The binder covers a largely hydrophobic surface on an HTH cro/C1-type domain-containing protein from Gammaproteobacteria. Helices rich in phenylalanine, leucine and methionine form most of this surface, joined by a few charged residues and a loop near the N-terminus. The binder is a 68-residue minibinder with two helices.

Target: MKGFFPVQCTTTLHKIGLLVKEARLRLSIRQVDLAEQADISLRAVRHIEAGNAEGVSLRDFMMALFTLGITDRVFQSLNEDPAFTSRFLDTAGDKRVRLPKSRSEDF

Starting binder: PSEEQKKELRRKFEKFMKAGAKFLSAARAYRAAGLTDPEAAEEFEFRLDEMEEAWDDVMELYYEMVNQ

All structures and changes in binding here are computed, not measured. Each variant is built on the template, the best design so far, and edits always refer to binder residues.

## Variant 1: L48->W, Y62->L

In the starting binder, L48 rests against target R59 and M62. Binder Y62 touches target P6, F88 and A92 and hydrogen-bonds to Q8. Against the template, this variant's predicted binding is far worse. No reliable pose emerges, so contacts cannot show which edit matters.

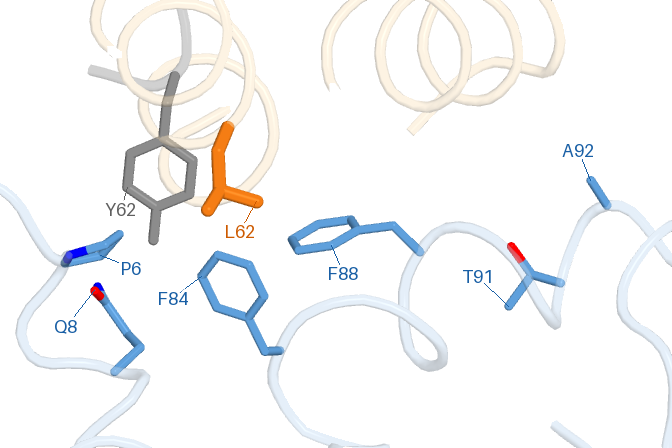
Y62->L near target P6, Q8 and F88, with the old side chain gray, the new one orange and target residues blue. Dashes in these pictures mark polar contacts in a single prediction; the description keeps to bonds found in a majority of the models.

## Variant 2: P1->L, W55->I, M59->W

P1 touches target G93, and M59 meets target P6 and F88. W55 sits among target F4, F5, L58 and F88, hydrogen-bonding to the F4 backbone. Given these edits, the binder is expected to bind much less well.

L1 moves to target A92 and W59 keeps the methionine's partners, but I55 only grazes target L58. Losing tryptophan's broad ring and hydrogen bond at 55 is a plausible cause.

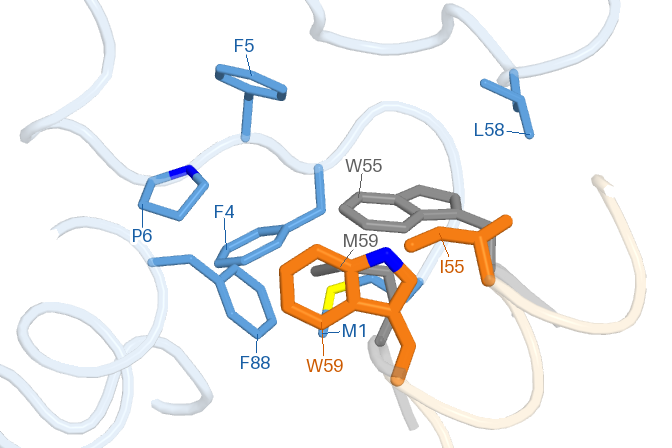
M59->W and W55->I beside target F4, F5, P6, L58 and F88.

## Variant 3: K6->R, E52->Y

K6 hydrogen-bonds to the backbone of target G93, while E52 leans on target L58. The pair is predicted to reduce affinity sharply. Both replacements merely brush the target, suggesting that neither larger side chain settles into place.

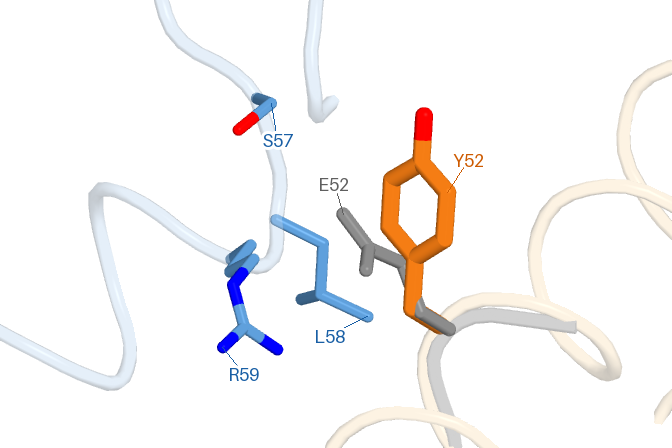
E52->Y beside target S57, L58 and R59.

## Variant 4: F44->L, Y63->F

F44 lies against target M63 and F66, and Y63 skims target K2 and P6. The modelled effect is much weaker binding. L44 reaches only target F66, binder R31 stops packing against that ring, and F63 has no stable partner. Leucine may be too small to span the patch.

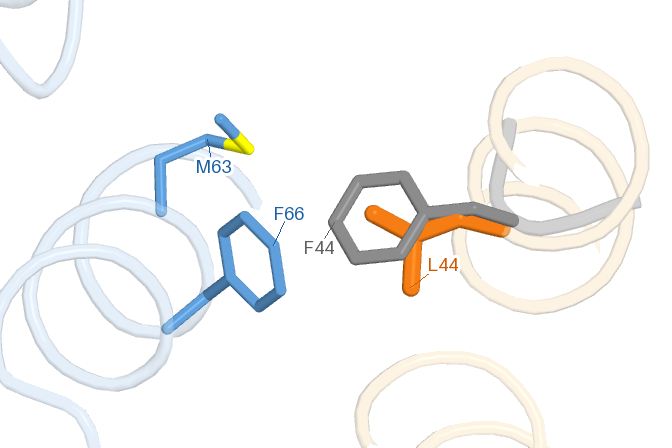
F44->L with target M63 and F66.

## Variant 5: L35->K, E52->G, Y63->R

L35, in the binder's loop, touches target F66. E52 meets target L58, and Y63 lies at the interface's edge. Predicted binding is about equal to the template's, and the edits are not kept.

K35 still touches target F66, perhaps through its hydrocarbon stem, while G52 and R63 make only glancing contacts. The glutamate side chain at 52 appears dispensable here.

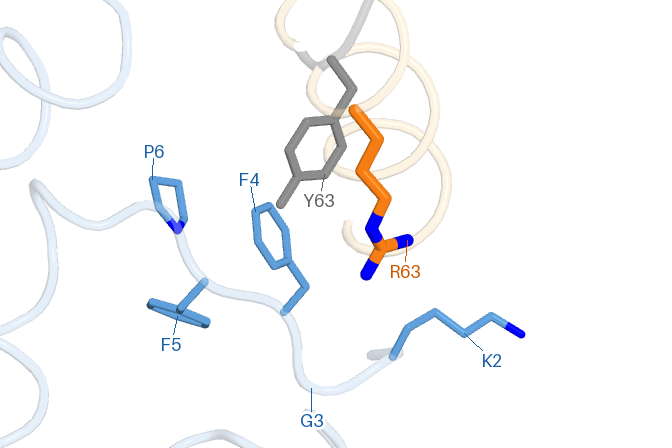
Y63->R beside the target loop from K2 to P6.

## Variant 6: F13->M, A27->L, D49->E

F13 contacts target T85 and F88, A27 faces target F66, and D49 forms a salt bridge with target R59. With these edits, binding is expected to be far poorer. The complex has no dependable pose, so crowding by the larger leucine is only a guess.

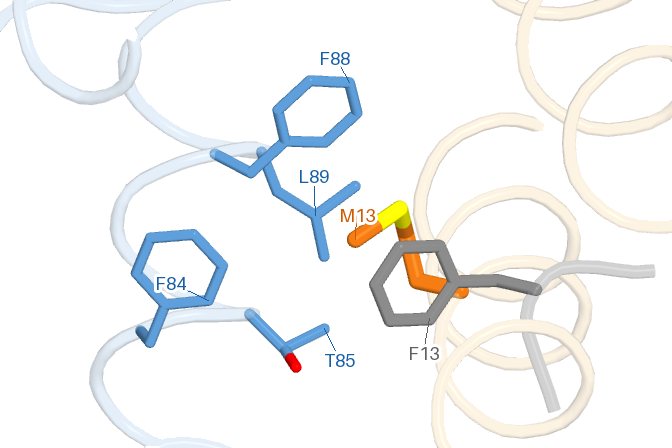
F13->M among target F84, T85, F88 and L89.

## Variant 7: F13->H, E52->M

These edits replace the ring against target T85 and F88 and the glutamate beside target L58. Affinity is predicted to fall steeply. The binder's placement is uncertain, though polar histidine may suit this greasy patch poorly.

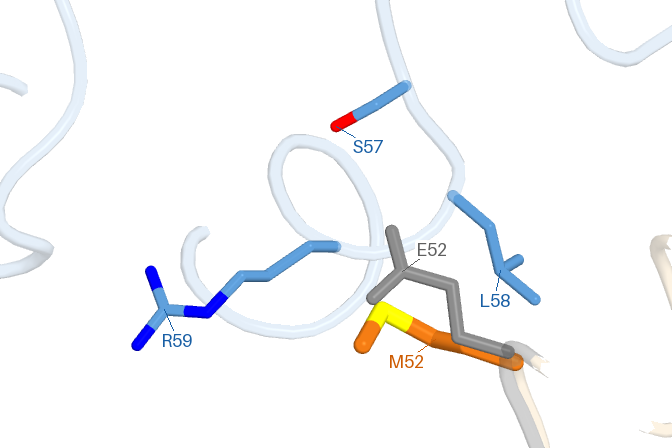
E52->M near target S57, L58 and R59.

## Variant 8: P1->Y, R10->Y

P1 sits by target G93, and R10 lies along target L89. The computed effect is to weaken binding. Y1 touches target T91 and A92, and Y10 retains target L89, but binder M65 loses target A92. The new terminal ring may compete for that spot.

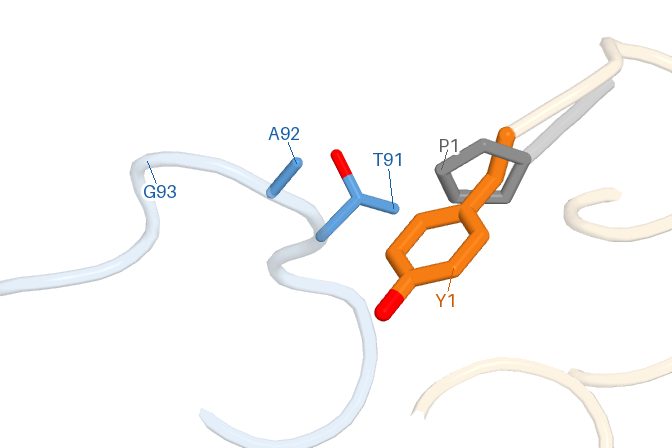
P1->Y with target T91, A92 and G93.

## Variant 9: L48->E, W55->V

L48 covers target R59 and M62, while W55 links the target's N-terminal loop to its L58 and F88. This variant's computed binding is far worse than the template's. No trustworthy pose results. A charge on hydrophobic surface and the loss of a large ring could each be costly.

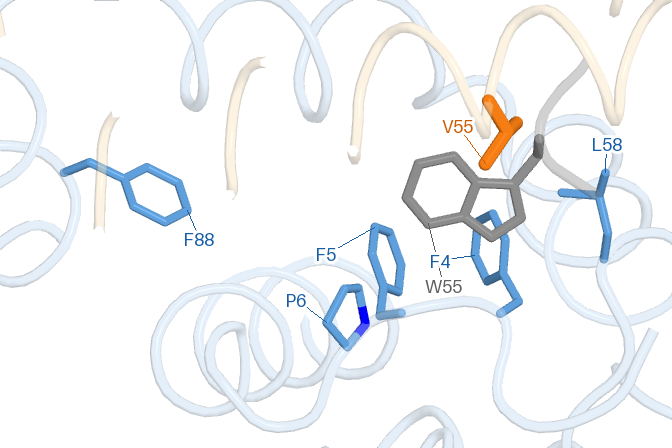
W55->V amid target F4, F5, P6, L58 and F88.

## Variant 10: E14->R, V58->T

E14 has no lasting contact, and V58 touches target F88. Given these edits, the binder is predicted to bind better, and this becomes the template.

R14 grazes target L89, T58 stays on target F88, and the pose shifts. Binder F13 gains target F84 and L89, L9 moves from target L89 to F88, and Y62 and M65 release target A92. The benefit may come from reseating F13, though neither edit is tested alone.

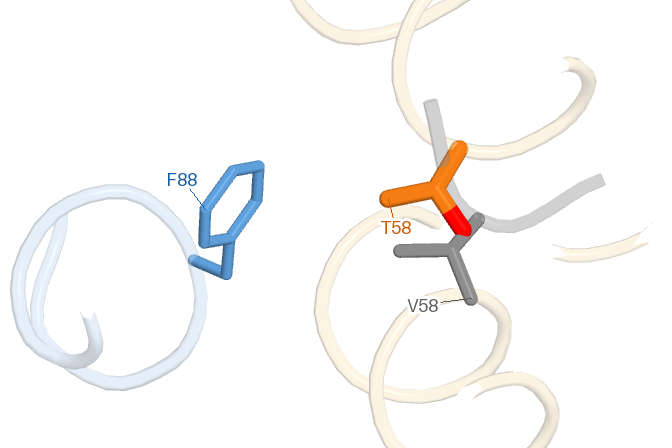
V58->T next to target F88.

## Variant 11: A21->E, M51->L, M59->L

A21 touches target F107, M51 meets target L58, M62 and F75, and M59 contacts target P6 and F88. Together the edits are predicted to enhance affinity, and all three carry forward.

E21 has no regular partner, L51 keeps target L58 and M62, and L59 rests on target F4 and P6. Binder F16 picks up target F75, and Y63 hydrogen-bonds to the backbone of target V7. The shorter leucines may let the surfaces fit more closely.

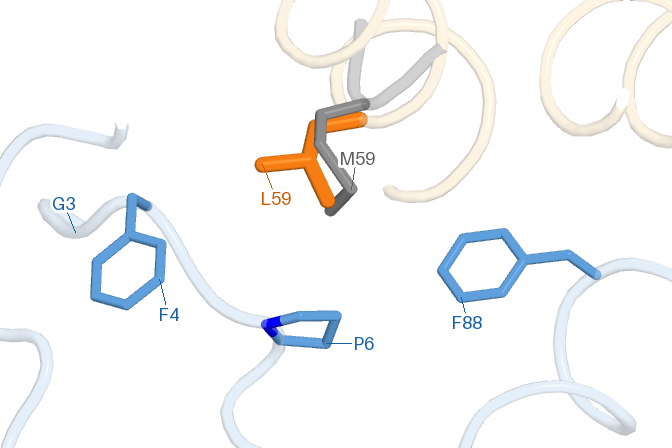
M59->L beside target F4, P6 and F88.

## Variant 12: F13->Y, F44->Y, E45->D

F13 now nestles among target F84, F88 and L89. F44 spans target M63 and F66, and E45 forms a salt bridge with target R59. The expected effect is weaker binding.

All three replacements keep their partners, so those contacts do not explain the result. Elsewhere, binder E52 loses a hydrogen bond to the target R59 backbone. The added hydroxyls may be awkward to bury.

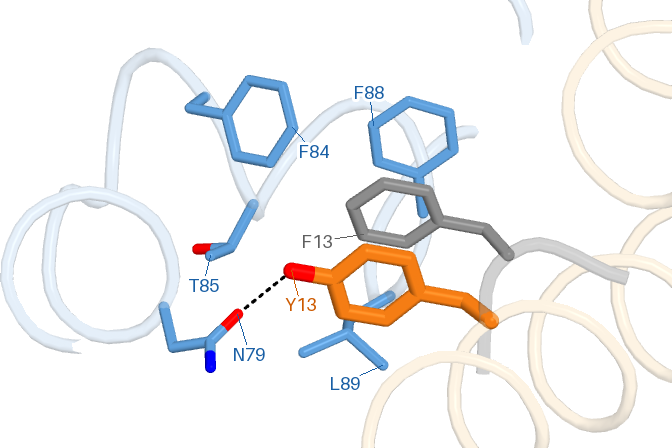
F13->Y among target F84, F88 and L89.

## Variant 13: R10->Q, F44->L

R10 rests on target L89, and F44 on target M63 and F66. Beside the template, predicted binding is much worse. Q10 only skims the surface. As in variant 4, L44 misses target M63 and binder R31 loses its packing against target F66, which points toward a need for the ring.

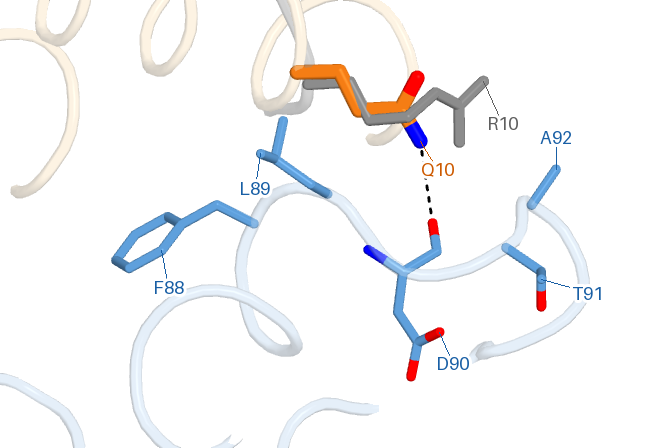
R10->Q beside the target stretch from F88 to A92.

## Variant 14: E45->I, Y63->E

E45 pairs with the charge of target R59, and Y63 hydrogen-bonds to the target V7 backbone. So edited, the binder is expected to bind more tightly, and it becomes the template.

Both interactions disappear. I45 has no consistent contact, E63 brushes target K2, and binder E52 now packs against target R59. Attraction between E63 and that lysine might help, but the contacts offer no clear explanation.

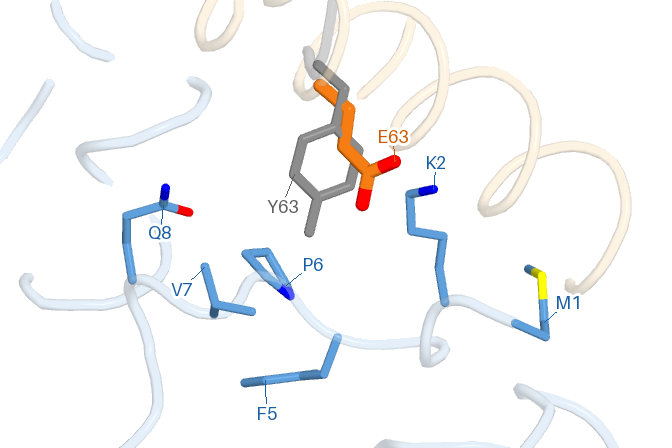
Y63->E near target K2, P6 and V7.

## Variant 15: F44->R, L51->I

F44 covers target M63 and F66, and L51 touches target L58 and M62. These edits are predicted to cut affinity greatly. There is no credible pose to inspect, although a charge replacing the ring at 44 is a reasonable suspect.

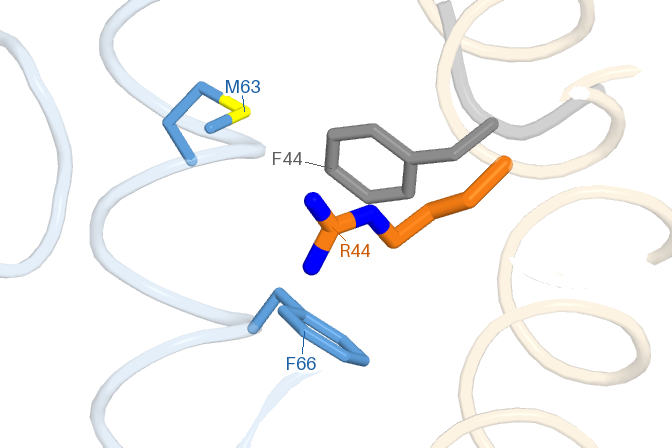
F44->R facing target M63 and F66.

## Variant 16: F23->W, L59->M

F23 contacts target M62 and T71, while L59 sits on target F4 and P6. The modelled effect is to weaken binding greatly. W23 adds target F66, M59 trades target F4 for F88, and binder F16 loses target F75. Extra bulk, the restored methionine or both may undo the fit gained in variant 11.

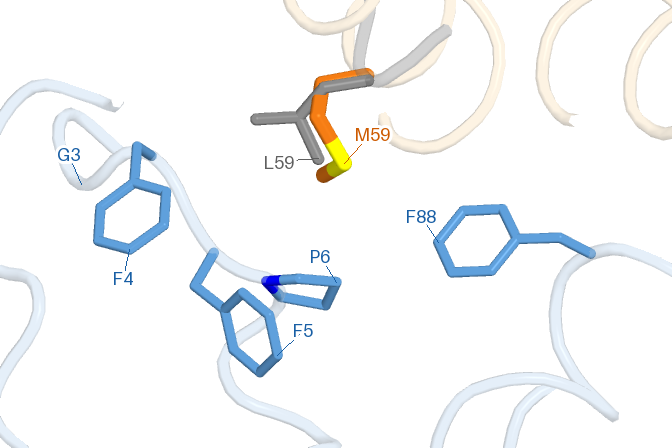
L59->M with target F4, P6 and F88.

## The resulting design

Variant 14 is the best overall, with far better predicted binding than the start and a confidently modelled interface. It carries E14->R, A21->E, E45->I, M51->L, V58->T, M59->L and Y63->E.

Final binder: PSEEQKKELRRKFRKFMKAGEKFLSAARAYRAAGLTDPEAAEEFIFRLDELEEAWDDTLELYEEMVNQ

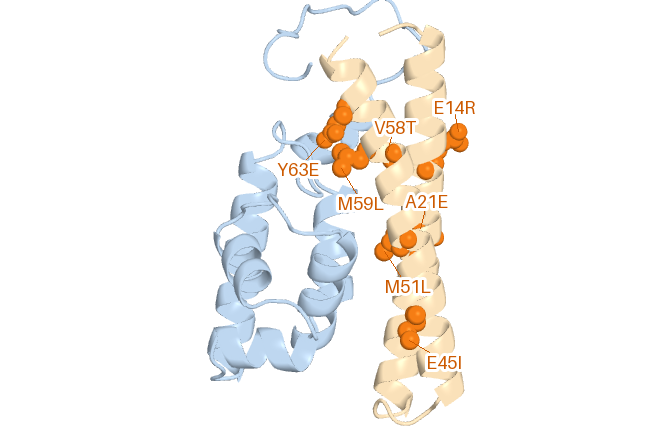
The whole final complex, with the target pale blue, the binder pale orange and side chains that differ from the start as orange spheres.

## What this target wants

The predictions favor three aromatic anchors on the binder: F13 against target F84, F88 and L89, F44 across target M63 and F66, and W55 between the target's N-terminal loop and helices. Moderately sized hydrophobic residues fill in around them, with F23, L48 and L51 on target M62 and L59 on target F4 and P6. Small A27 faces target F66. Binder R28 keeps a salt bridge to target D72, and Y62 a hydrogen bond to target Q8, whereas the salt bridge from position 45 appears optional.

Because the edits come in groups, lessons about single positions remain inferences. Still, the predictions favor leaving the anchors intact, without shrinking them or making them more polar, and avoiding extra bulk at 23, 27 and 48 or a charge in the hydrophobic center.